Interviewer: The target is the addiction module toxin RelE from unclassified Candidatus Melainabacteria.

Target sequence: MNWQIIDYKFKKEIDNLPVQCKKKYAVFKYISEHSGLKGIGGYPGFKLEQLKGNLKGVYSVRLNIAYRVLFIVNEEKKLIEIYEVSKHEYNQ

Starting nanobody, numbered sequentially along the chain: EVQLVESGGGLVQPGGSLRLSCAASGVTDDIINVGWFRQAPGKGREFVATHIRTISVSRTNYADSVKGRFTISRDNAGNSVYLQMNSLRAEDTAVYYCLFGILRSSSGRRIEDYWGQGTQVTVSS

The two are predicted to dock like this:
């Protein structure tokens, strides 16, 4: 029962990540495809968290101290859609 | 450049209704989320309503204090967001701000928040 990851809009941003971040994104994608949000939550290195306020329902993982992946989850269709791939600043 | 124009605020009696509008111009990137926040005198800005629309998701969230009374909507063909406010109460008195979350194309792409200047809503007898 695999999940589908929708990330095609961010191919350029993903390809331009530092090498270590690209490797961690590949791990994120593999875990997500096989186990969805539950799998990601069981992997402490990602520091999975849900955003607040106007972004409630959007999730965040860390690729390293600086880079984040934001995504949204459709549980009914087992889809994870990439929402943002960026260098993190703790701006709200 | 992105510009937001708000309208629809005013003075209304308790139990009354107002409809706020916010139109965005100069937007060339994807608008991912739209919303309304409010700020009462002496208080912080608080969340009222949002609508997130992506490829796979269309989701609306409301603050508990406004559920059942307020409705956010968005013009899908245009760059406008609305807030229908019914059954208004004195505690709804605040400056209301619209928010557009826009996914900017640039290196290190992020969703950037754009805020209106605010419109006053006063609910008083």
């Amino acid at each position: 029962m695999n999940w589908q990851i929708i990330d095609y809009k961010f191919k350029k941003e993903i390809d331009n990540l530092p090498v270590q971040c690209k490797k961690k994104y590949a791990v994120f994608k593999y875990i997500s495809e096989h186990s969805g949000l539950k799998g990601i939550g069981g992997y402490p290195g990602f520091k999975l968290e849900q955003l607040k306020g106007n972004l409630k329902g959007v999730y965040s993982v860390r690729l390293n101290i600086a880079y984040r992946v934001l995504f949204i989850v459709n549980e009914e269709k087992k889809l994870i859609e990439i929402y943002e791939v960026s260098k993190h600043e703790y701006n709200q | 450049e992105v510009q937001l124009v708000e309208s629809g605020g005013g003075l209304v009696q308790p139990g009354g209704s107002l409809r706020l509008s916010c139109a965005a111009s100069g937007v060339t990137d994807d608008i991912i989320n739209v919303g309304w926040f409010r700020q009462a005198p002496g208080k912080g800005r608080e969340f009222v309503a949002t609508h997130i629309r992506t490829i796979s998701v269309s989701r609306t969230n409301y603050a508990d204090s406004v559920k059942g009374r307020f409705t956010i909507s968005r013009d899908n063909a245009g760059n406008s967001v609305y807030l229908q406010m019914n059954s208004l109460r004195a505690e709804d008195t605040a400056v209301y701000y619209c928010l557009f979350g826009i996914l900017r194309s640039s290196s290190g792409r992020r969703i950037e928040d754009y805020w209106g200047q605010g419109t006053q809503v006063t609910v008083s007898s």

Designer: Every structure and binding outcome here comes from computation, not from experiment.

Interviewer: The first candidate is Thr50→Val in the binder's CDR2, where threonine rests against the target's Asn54. What is your verdict?

Designer: Very favourable; predicted binding rises sharply, and this becomes the baseline. Valine still rests on Asn54. The binder's Asn33 gains a hydrogen bond to target Tyr83, and its Asn61 gains one to the Asn54 backbone, while its Leu99 slips off Asn54. The benefit may owe more to these surrounding adjustments than to valine itself.

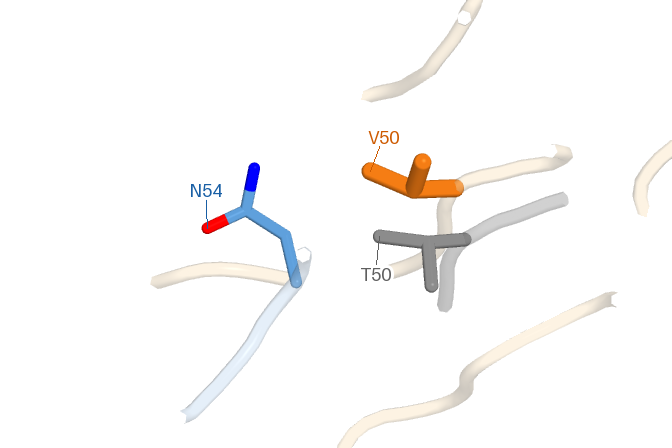
Thr50→Val beside target Asn54, with the old side chain gray, the new one orange and target residues blue. The close-ups each come from a single predicted structure, whose polar contacts are dashed; the discussion ignores those that don't recur across predictions.

Interviewer: CDR2's Arg59 hydrogen-bonds to the target backbone at Gly57 and Val73 and leans on Ile72. Suppose Arg59→Leu were present. Would the binder be poorer?

Designer: Yes, far poorer in the prediction, so arginine stays. No reliable bound arrangement emerges. Leucine's side chain cannot donate hydrogen bonds, which probably removes an anchor.

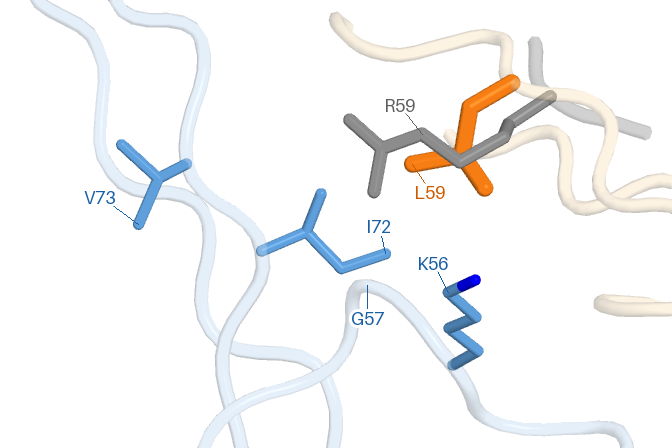
Arg59→Leu with target Lys56, Gly57, Ile72 and Val73.

Interviewer: Next come Ile32→Asn in CDR1, with Gly108→Lys and Arg109→Gly in CDR3. Ile32 lies against target Tyr83, Gly108 grazes Glu13, Val85 and Ser86, and Arg109 lies against Phe10 and Glu13. What is the consequence?

Designer: Predicted binding becomes stronger, and all three enter the baseline. Asn32 keeps the Tyr83 contact, Lys108 hardly engages, and Gly109 forms a backbone-to-backbone hydrogen bond with target Val85. Glycine may let the loop approach that strand, though no substitution can be credited alone.

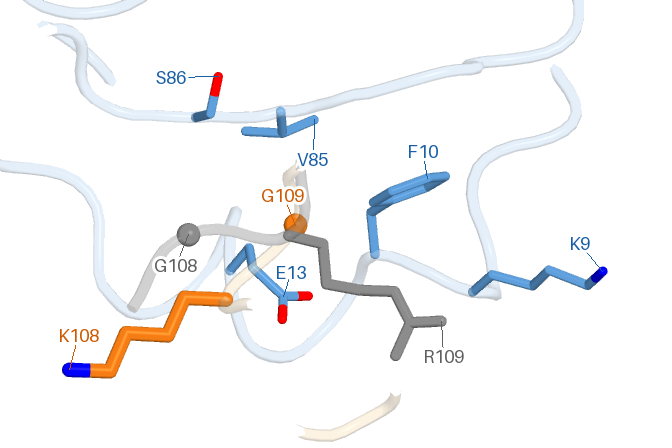
Arg109→Gly and Gly108→Lys with target Phe10, Glu13, Val85 and Ser86.

Interviewer: Binder Val50 touches target Asn54. Binder Ser56 hydrogen-bonds to Asn74 and Glu81 and touches Leu79, while binder Arg110 lies on Glu84 and Ser86 and hydrogen-bonds to His88 and the Lys87 backbone. Would Val50→Gln, Ser56→Gln and Arg110→His together be a step backward?

Designer: Yes, predicted binding worsens greatly, and the baseline holds. The complex cannot be modelled with confidence. The longer glutamines might crowd their sites, but the blame cannot be apportioned.

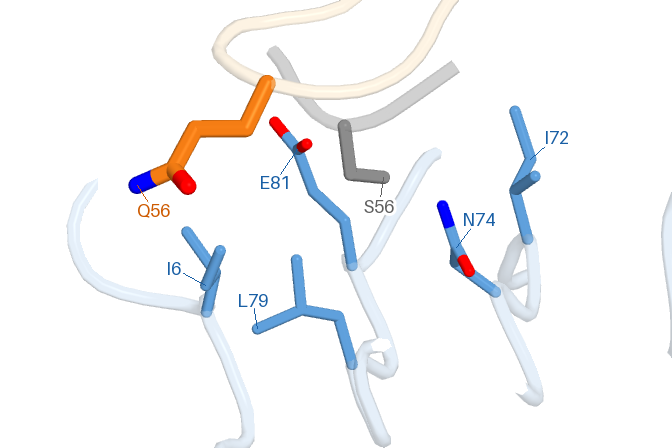
Ser56→Gln with target Ile72, Asn74, Leu79 and Glu81.

Interviewer: What about Val50→Thr alone, reverting the binder residue against target Asn54? Is that a stronger or weaker candidate?

Designer: Neither; it is predicted to be equivalent, and valine stays. Threonine keeps the contact and hydrogen-bonds to the Asn54 backbone. Valine's earlier advantage therefore seems to depend on the rest of the binder, and here either small, branched side chain serves.

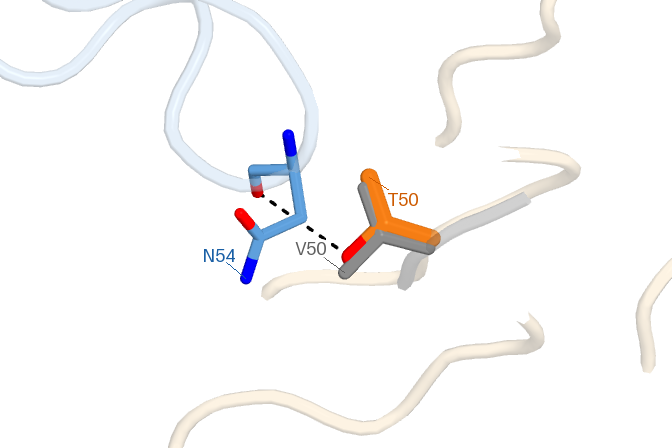
Val50→Thr beside target Asn54.

Interviewer: Imagine changing only Arg59→Ile, where the binder's arginine now hydrogen-bonds to the backbone of target Val73. How would affinity compare?

Designer: Predicted affinity is lower, so we keep arginine. Isoleucine touches target Gly57 but loses the hydrogen bond, and the binder's Ile55 and Ser56 shed some packing, despite gains elsewhere. Like leucine, it suggests that a hydrophobic group cannot replace this long polar reach.

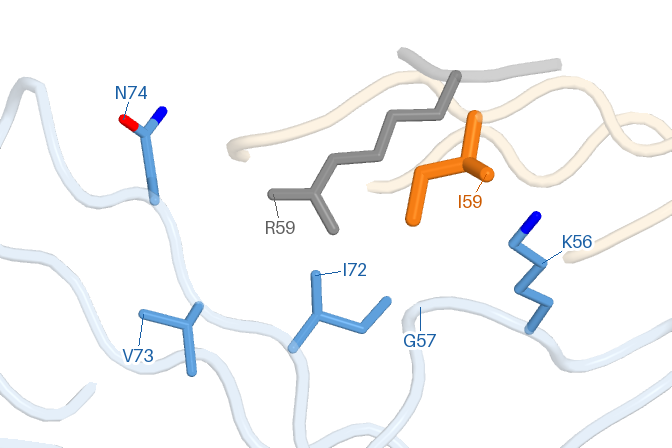
Arg59→Ile with target Gly57, Ile72 and Val73.

Interviewer: What verdict would you give Arg59→Gln, Leu99→Arg and Gly109→Leu together? The binder's Arg59 bonds to target Val73, as does its Gly109, while CDR3's Leu99 only brushes Asn54.

Designer: Strongly unfavourable; predicted binding drops, and none is adopted. There is no trustworthy bound structure to inspect. Disturbing both the Val73 and Val85 anchors is a plausible cause, but the individual effects are hidden.

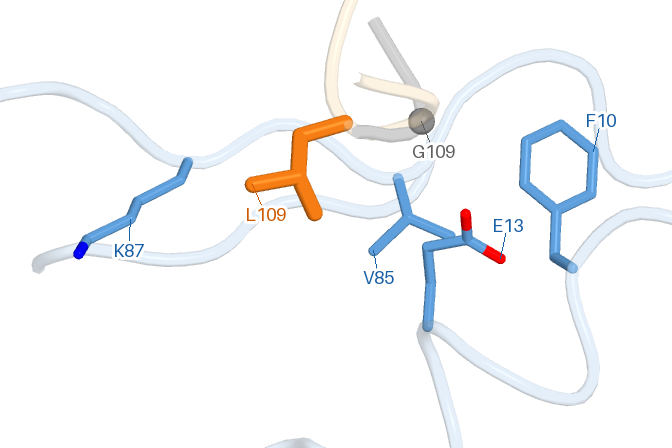
Gly109→Leu with target Phe10, Glu13, Val85 and Lys87.

Interviewer: CDR2's Ile55 nestles against target Ile6, Tyr8, Lys9 and Glu81, and its backbone hydrogen-bonds to Glu81. Would Ile55→Met make a poorer binder?

Designer: No, it is predicted to be about as good, and isoleucine remains. Methionine stops packing against Lys9 and Glu81 but retains Ile6, Tyr8 and the backbone bond. Those may be the essentials, which either hydrophobic residue supplies.

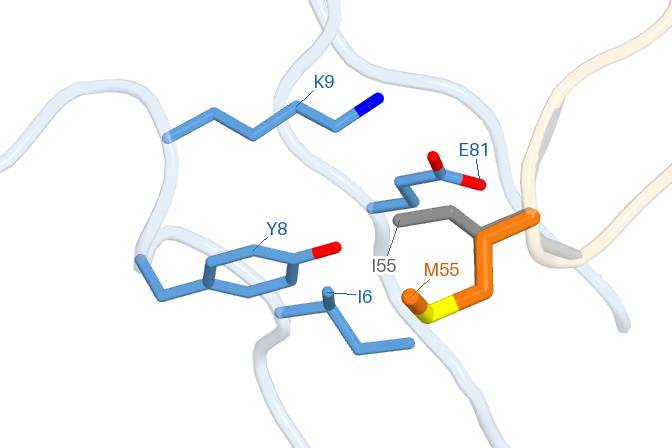
Ile55→Met with target Ile6, Tyr8, Lys9 and Glu81.

Interviewer: Binder Asn32 rests on target Tyr83, binder Asn33 hydrogen-bonds to it, and binder Gly109 pairs with Val85. What follows from Asn32→Ile, Asn33→Gly and Gly109→Arg?

Designer: Predicted binding becomes much weaker, leaving the baseline as it is. No dependable pose is found. Glycine at 33 cannot make the side-chain bond to Tyr83, and arginine puts bulk back at 109; either could contribute.

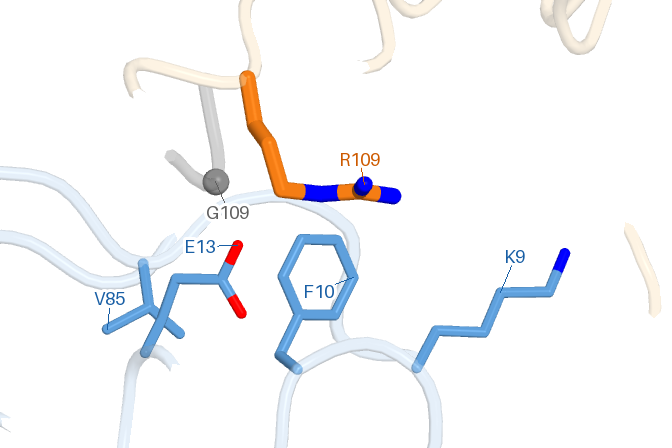
Gly109→Arg with target Lys9, Phe10, Glu13 and Val85.

Interviewer: Would Arg110→Val be a step backward? That CDR3 arginine covers target Glu84 and Ser86 and hydrogen-bonds to Lys87 and His88.

Designer: No, the prediction is more like standing still, and arginine is retained. Valine keeps the packing on Glu84 and Ser86 without the hydrogen bonds. They appear dispensable, perhaps because water competes well for such polar groups.

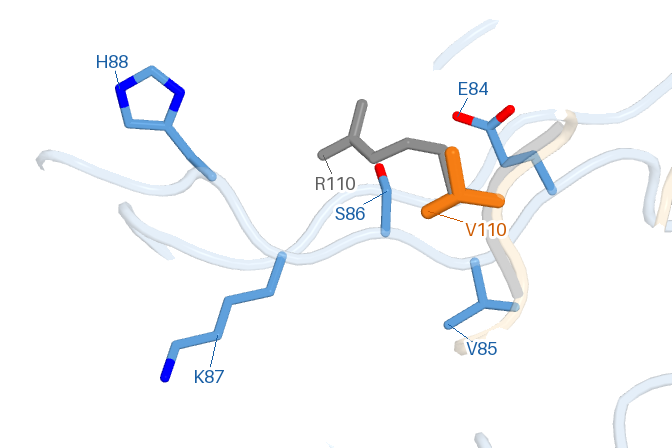
Arg110→Val with target Glu84, Ser86, Lys87 and His88.

Interviewer: Now take Gly109→Leu alone, at the binder's backbone pairing with target Val85. Stronger or weaker?

Designer: Much weaker, by the prediction, so glycine stays. Leucine touches target Glu13, but the Val85 bond disappears and the binder's Arg110 leaves Ser86. The side chain probably holds the loop away from the strand.

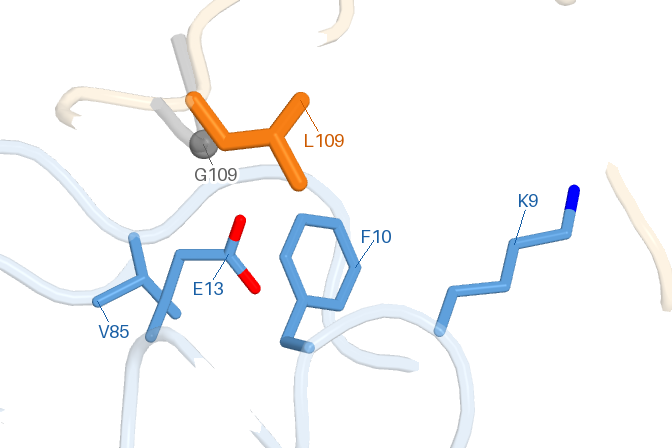
Gly109→Leu with target Lys9, Phe10, Glu13 and Val85.

Interviewer: Imagine only Ser56→Ile in CDR2. Serine touches target Leu79 and Glu81, bonding to Asn74 through its backbone and to Glu81 through both backbone and hydroxyl. How would affinity compare?

Designer: Predicted affinity is comparable, and serine stays. Isoleucine packs against target Ile72, Leu79, Ile80 and Glu81, keeping only the backbone bond to Glu81. The added hydrophobic contact seems to offset the lost polar bonds.

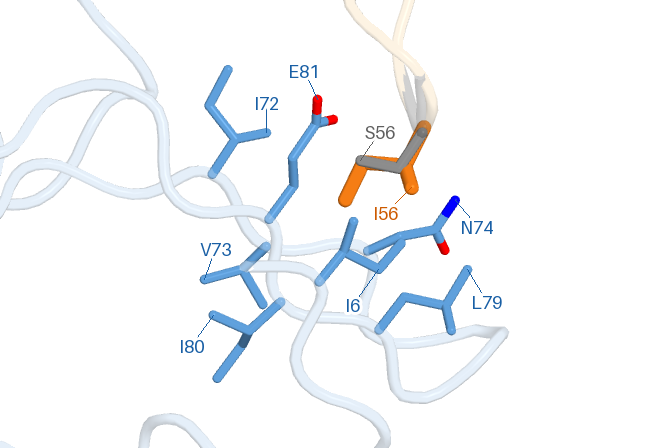
Ser56→Ile with target Ile72, Asn74, Leu79, Ile80 and Glu81.

Interviewer: What is your verdict on Val57→His in CDR2, with Leu103→Trp and Arg110→Tyr in CDR3? Val57 sits on target Ile72, Leu103 on Phe10, and Arg110 along Glu84, Ser86, Lys87 and His88.

Designer: Very unfavourable; predicted binding falls, and we discard the set. The binder gets no convincing placement. Rigid rings may be hard to accommodate at these sites, although no single one is implicated.

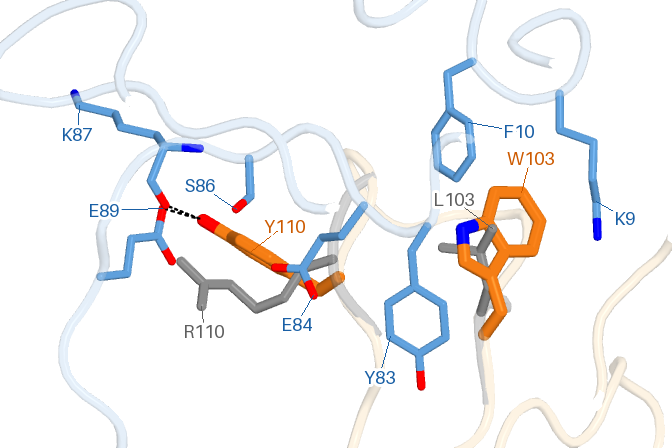
Arg110→Tyr and Leu103→Trp with target Phe10, Tyr83, Glu84 and Ser86.

Interviewer: Suppose Leu99→Arg were present by itself, replacing a CDR3 leucine that scarcely reaches target Asn54. Would the binder be poorer?

Designer: No, it is predicted to be better, and becomes the baseline. Arginine hydrogen-bonds to Asn54, the binder's Asn61 regains its bond to that residue's backbone, and the binder's Ile52 settles on target Leu55. A long polar side chain seems suited to this loop. The earlier triple containing Arg99 probably suffered from its other substitutions.

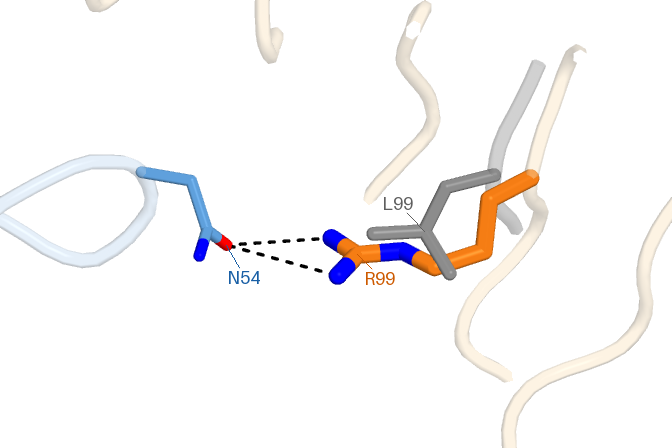
Leu99→Arg beside target Asn54.

Interviewer: CDR1's Asp30 forms a salt bridge with target Lys9, while the binder's Leu103 rests on Phe10 and its Arg110 on Glu84 and Ser86. What do Asp30→Phe, Leu103→Asn and Arg110→Ser do together?

Designer: Predicted binding becomes far weaker, so the baseline stands. Phe30 hardly reaches Lys9, Asn103 still meets Phe10, and Ser110 swaps its packing for a backbone bond with Val85. Losing the charge pair may matter, as may placing a polar amide against an aromatic ring.

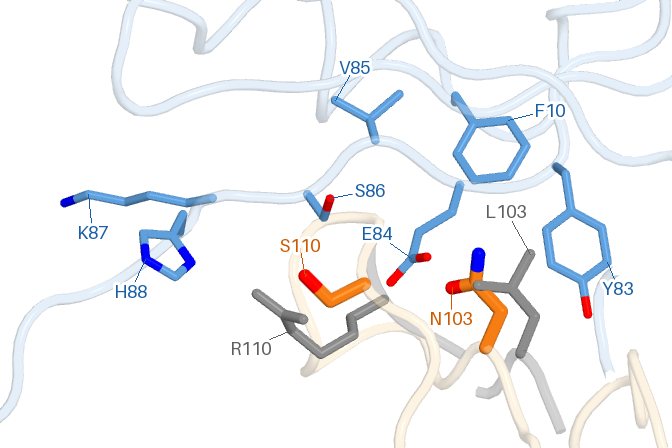
Arg110→Ser and Leu103→Asn with target Phe10, Glu84, Val85 and Ser86.

Interviewer: Would Gly109→Ser, again where the binder's backbone pairs with target Val85, be a step backward?

Designer: Yes, a large one in the prediction, and glycine remains. Serine keeps that bond and touches Glu13 and Val85, but the binder's Arg99 loses its bond to Asn54 and its Ser56 leaves Leu79. The local contacts do not explain the drop; perhaps even a small side chain shifts the binder's seating.

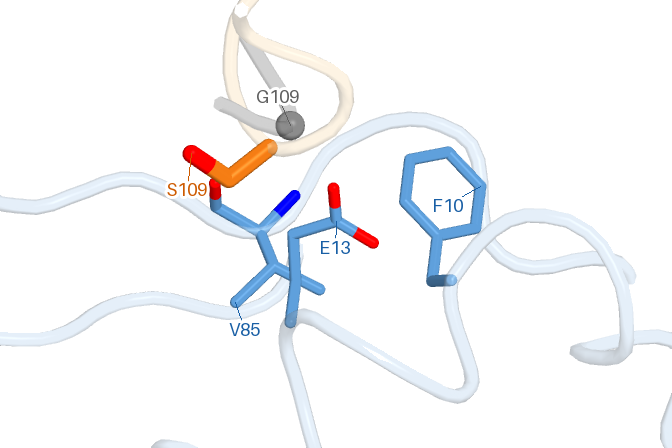
Gly109→Ser with target Phe10, Glu13 and Val85.

Interviewer: Consider Asp30→Asn, Ile52→Met and Ser56→Asn. The binder's Asp30 pairs with target Lys9, its CDR2 Ile52 touches Leu55, and its Ser56 engages Asn74, Leu79 and Glu81. Stronger or weaker?

Designer: Far weaker, the prediction says, and the set is dropped. Asn30 loses the salt bridge, Met52 moves to target Val58 and Ile72, and Asn56 keeps only Leu79 and the backbone bond to Glu81. The binder's Ile55 also loses packing. Both candidates lacking Asp30 fare badly, which suggests its charge matters without isolating it.

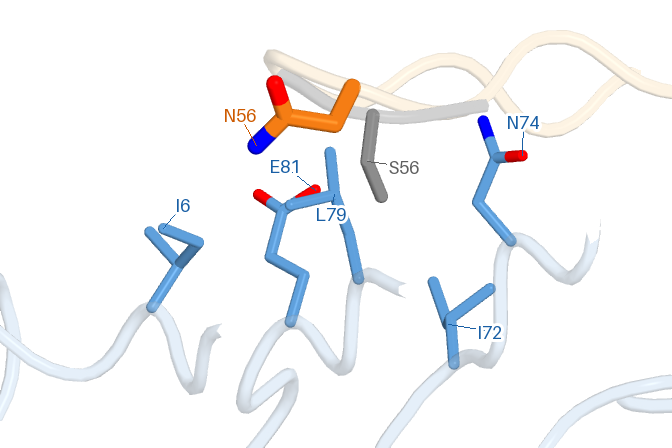
Ser56→Asn with target Ile72, Asn74, Leu79 and Glu81.

Interviewer: Which design is best overall?

Designer: The one carrying Ile32→Asn, Thr50→Val, Leu99→Arg, Gly108→Lys and Arg109→Gly. It has a confidently modelled interface and is predicted to bind far better than the start.

Final sequence: EVQLVESGGGLVQPGGSLRLSCAASGVTDDINNVGWFRQAPGKGREFVAVHIRTISVSRTNYADSVKGRFTISRDNAGNSVYLQMNSLRAEDTAVYYCRFGILRSSSKGRIEDYWGQGTQVTVSS

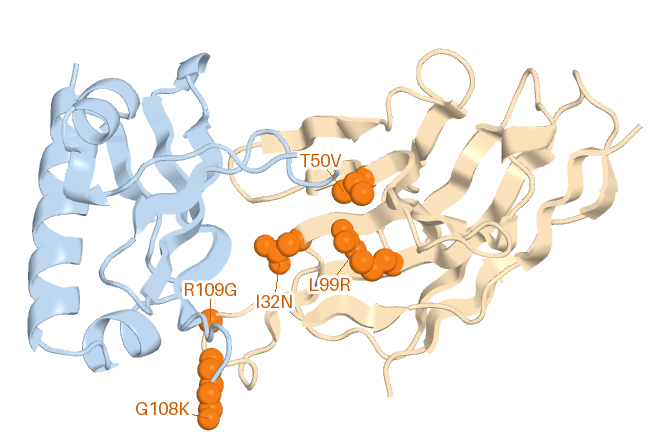
The whole final complex, with the target pale blue, the binder pale orange and side chains that differ from the start as orange spheres.

Interviewer: What does this target want from a binder?

Designer: The predictions favour hydrogen bonds to its backbone: glycine at binder position 109 pairing with target Val85, and Arg59 reaching Gly57 and Val73. Around target Asn54, they favour arginine at 99 and a small branched residue at 50.

The modelled interface also rests on the binder's Thr54, Ile55 and Ser56 bonding to target Glu81, its Asn32, Asn33 and Ile111 meeting Tyr83, and its Val57 and Leu103 covering Ile72 and Phe10. An acidic residue at 30, facing target Lys9, looks worth keeping. There is latitude for methionine at 55, isoleucine at 56 or valine at 110.

The predictions most clearly disfavour a side chain at 109 and hydrophobic replacements at 59. With less certainty, they also argue against adding rings at 57, 103 and 110 together.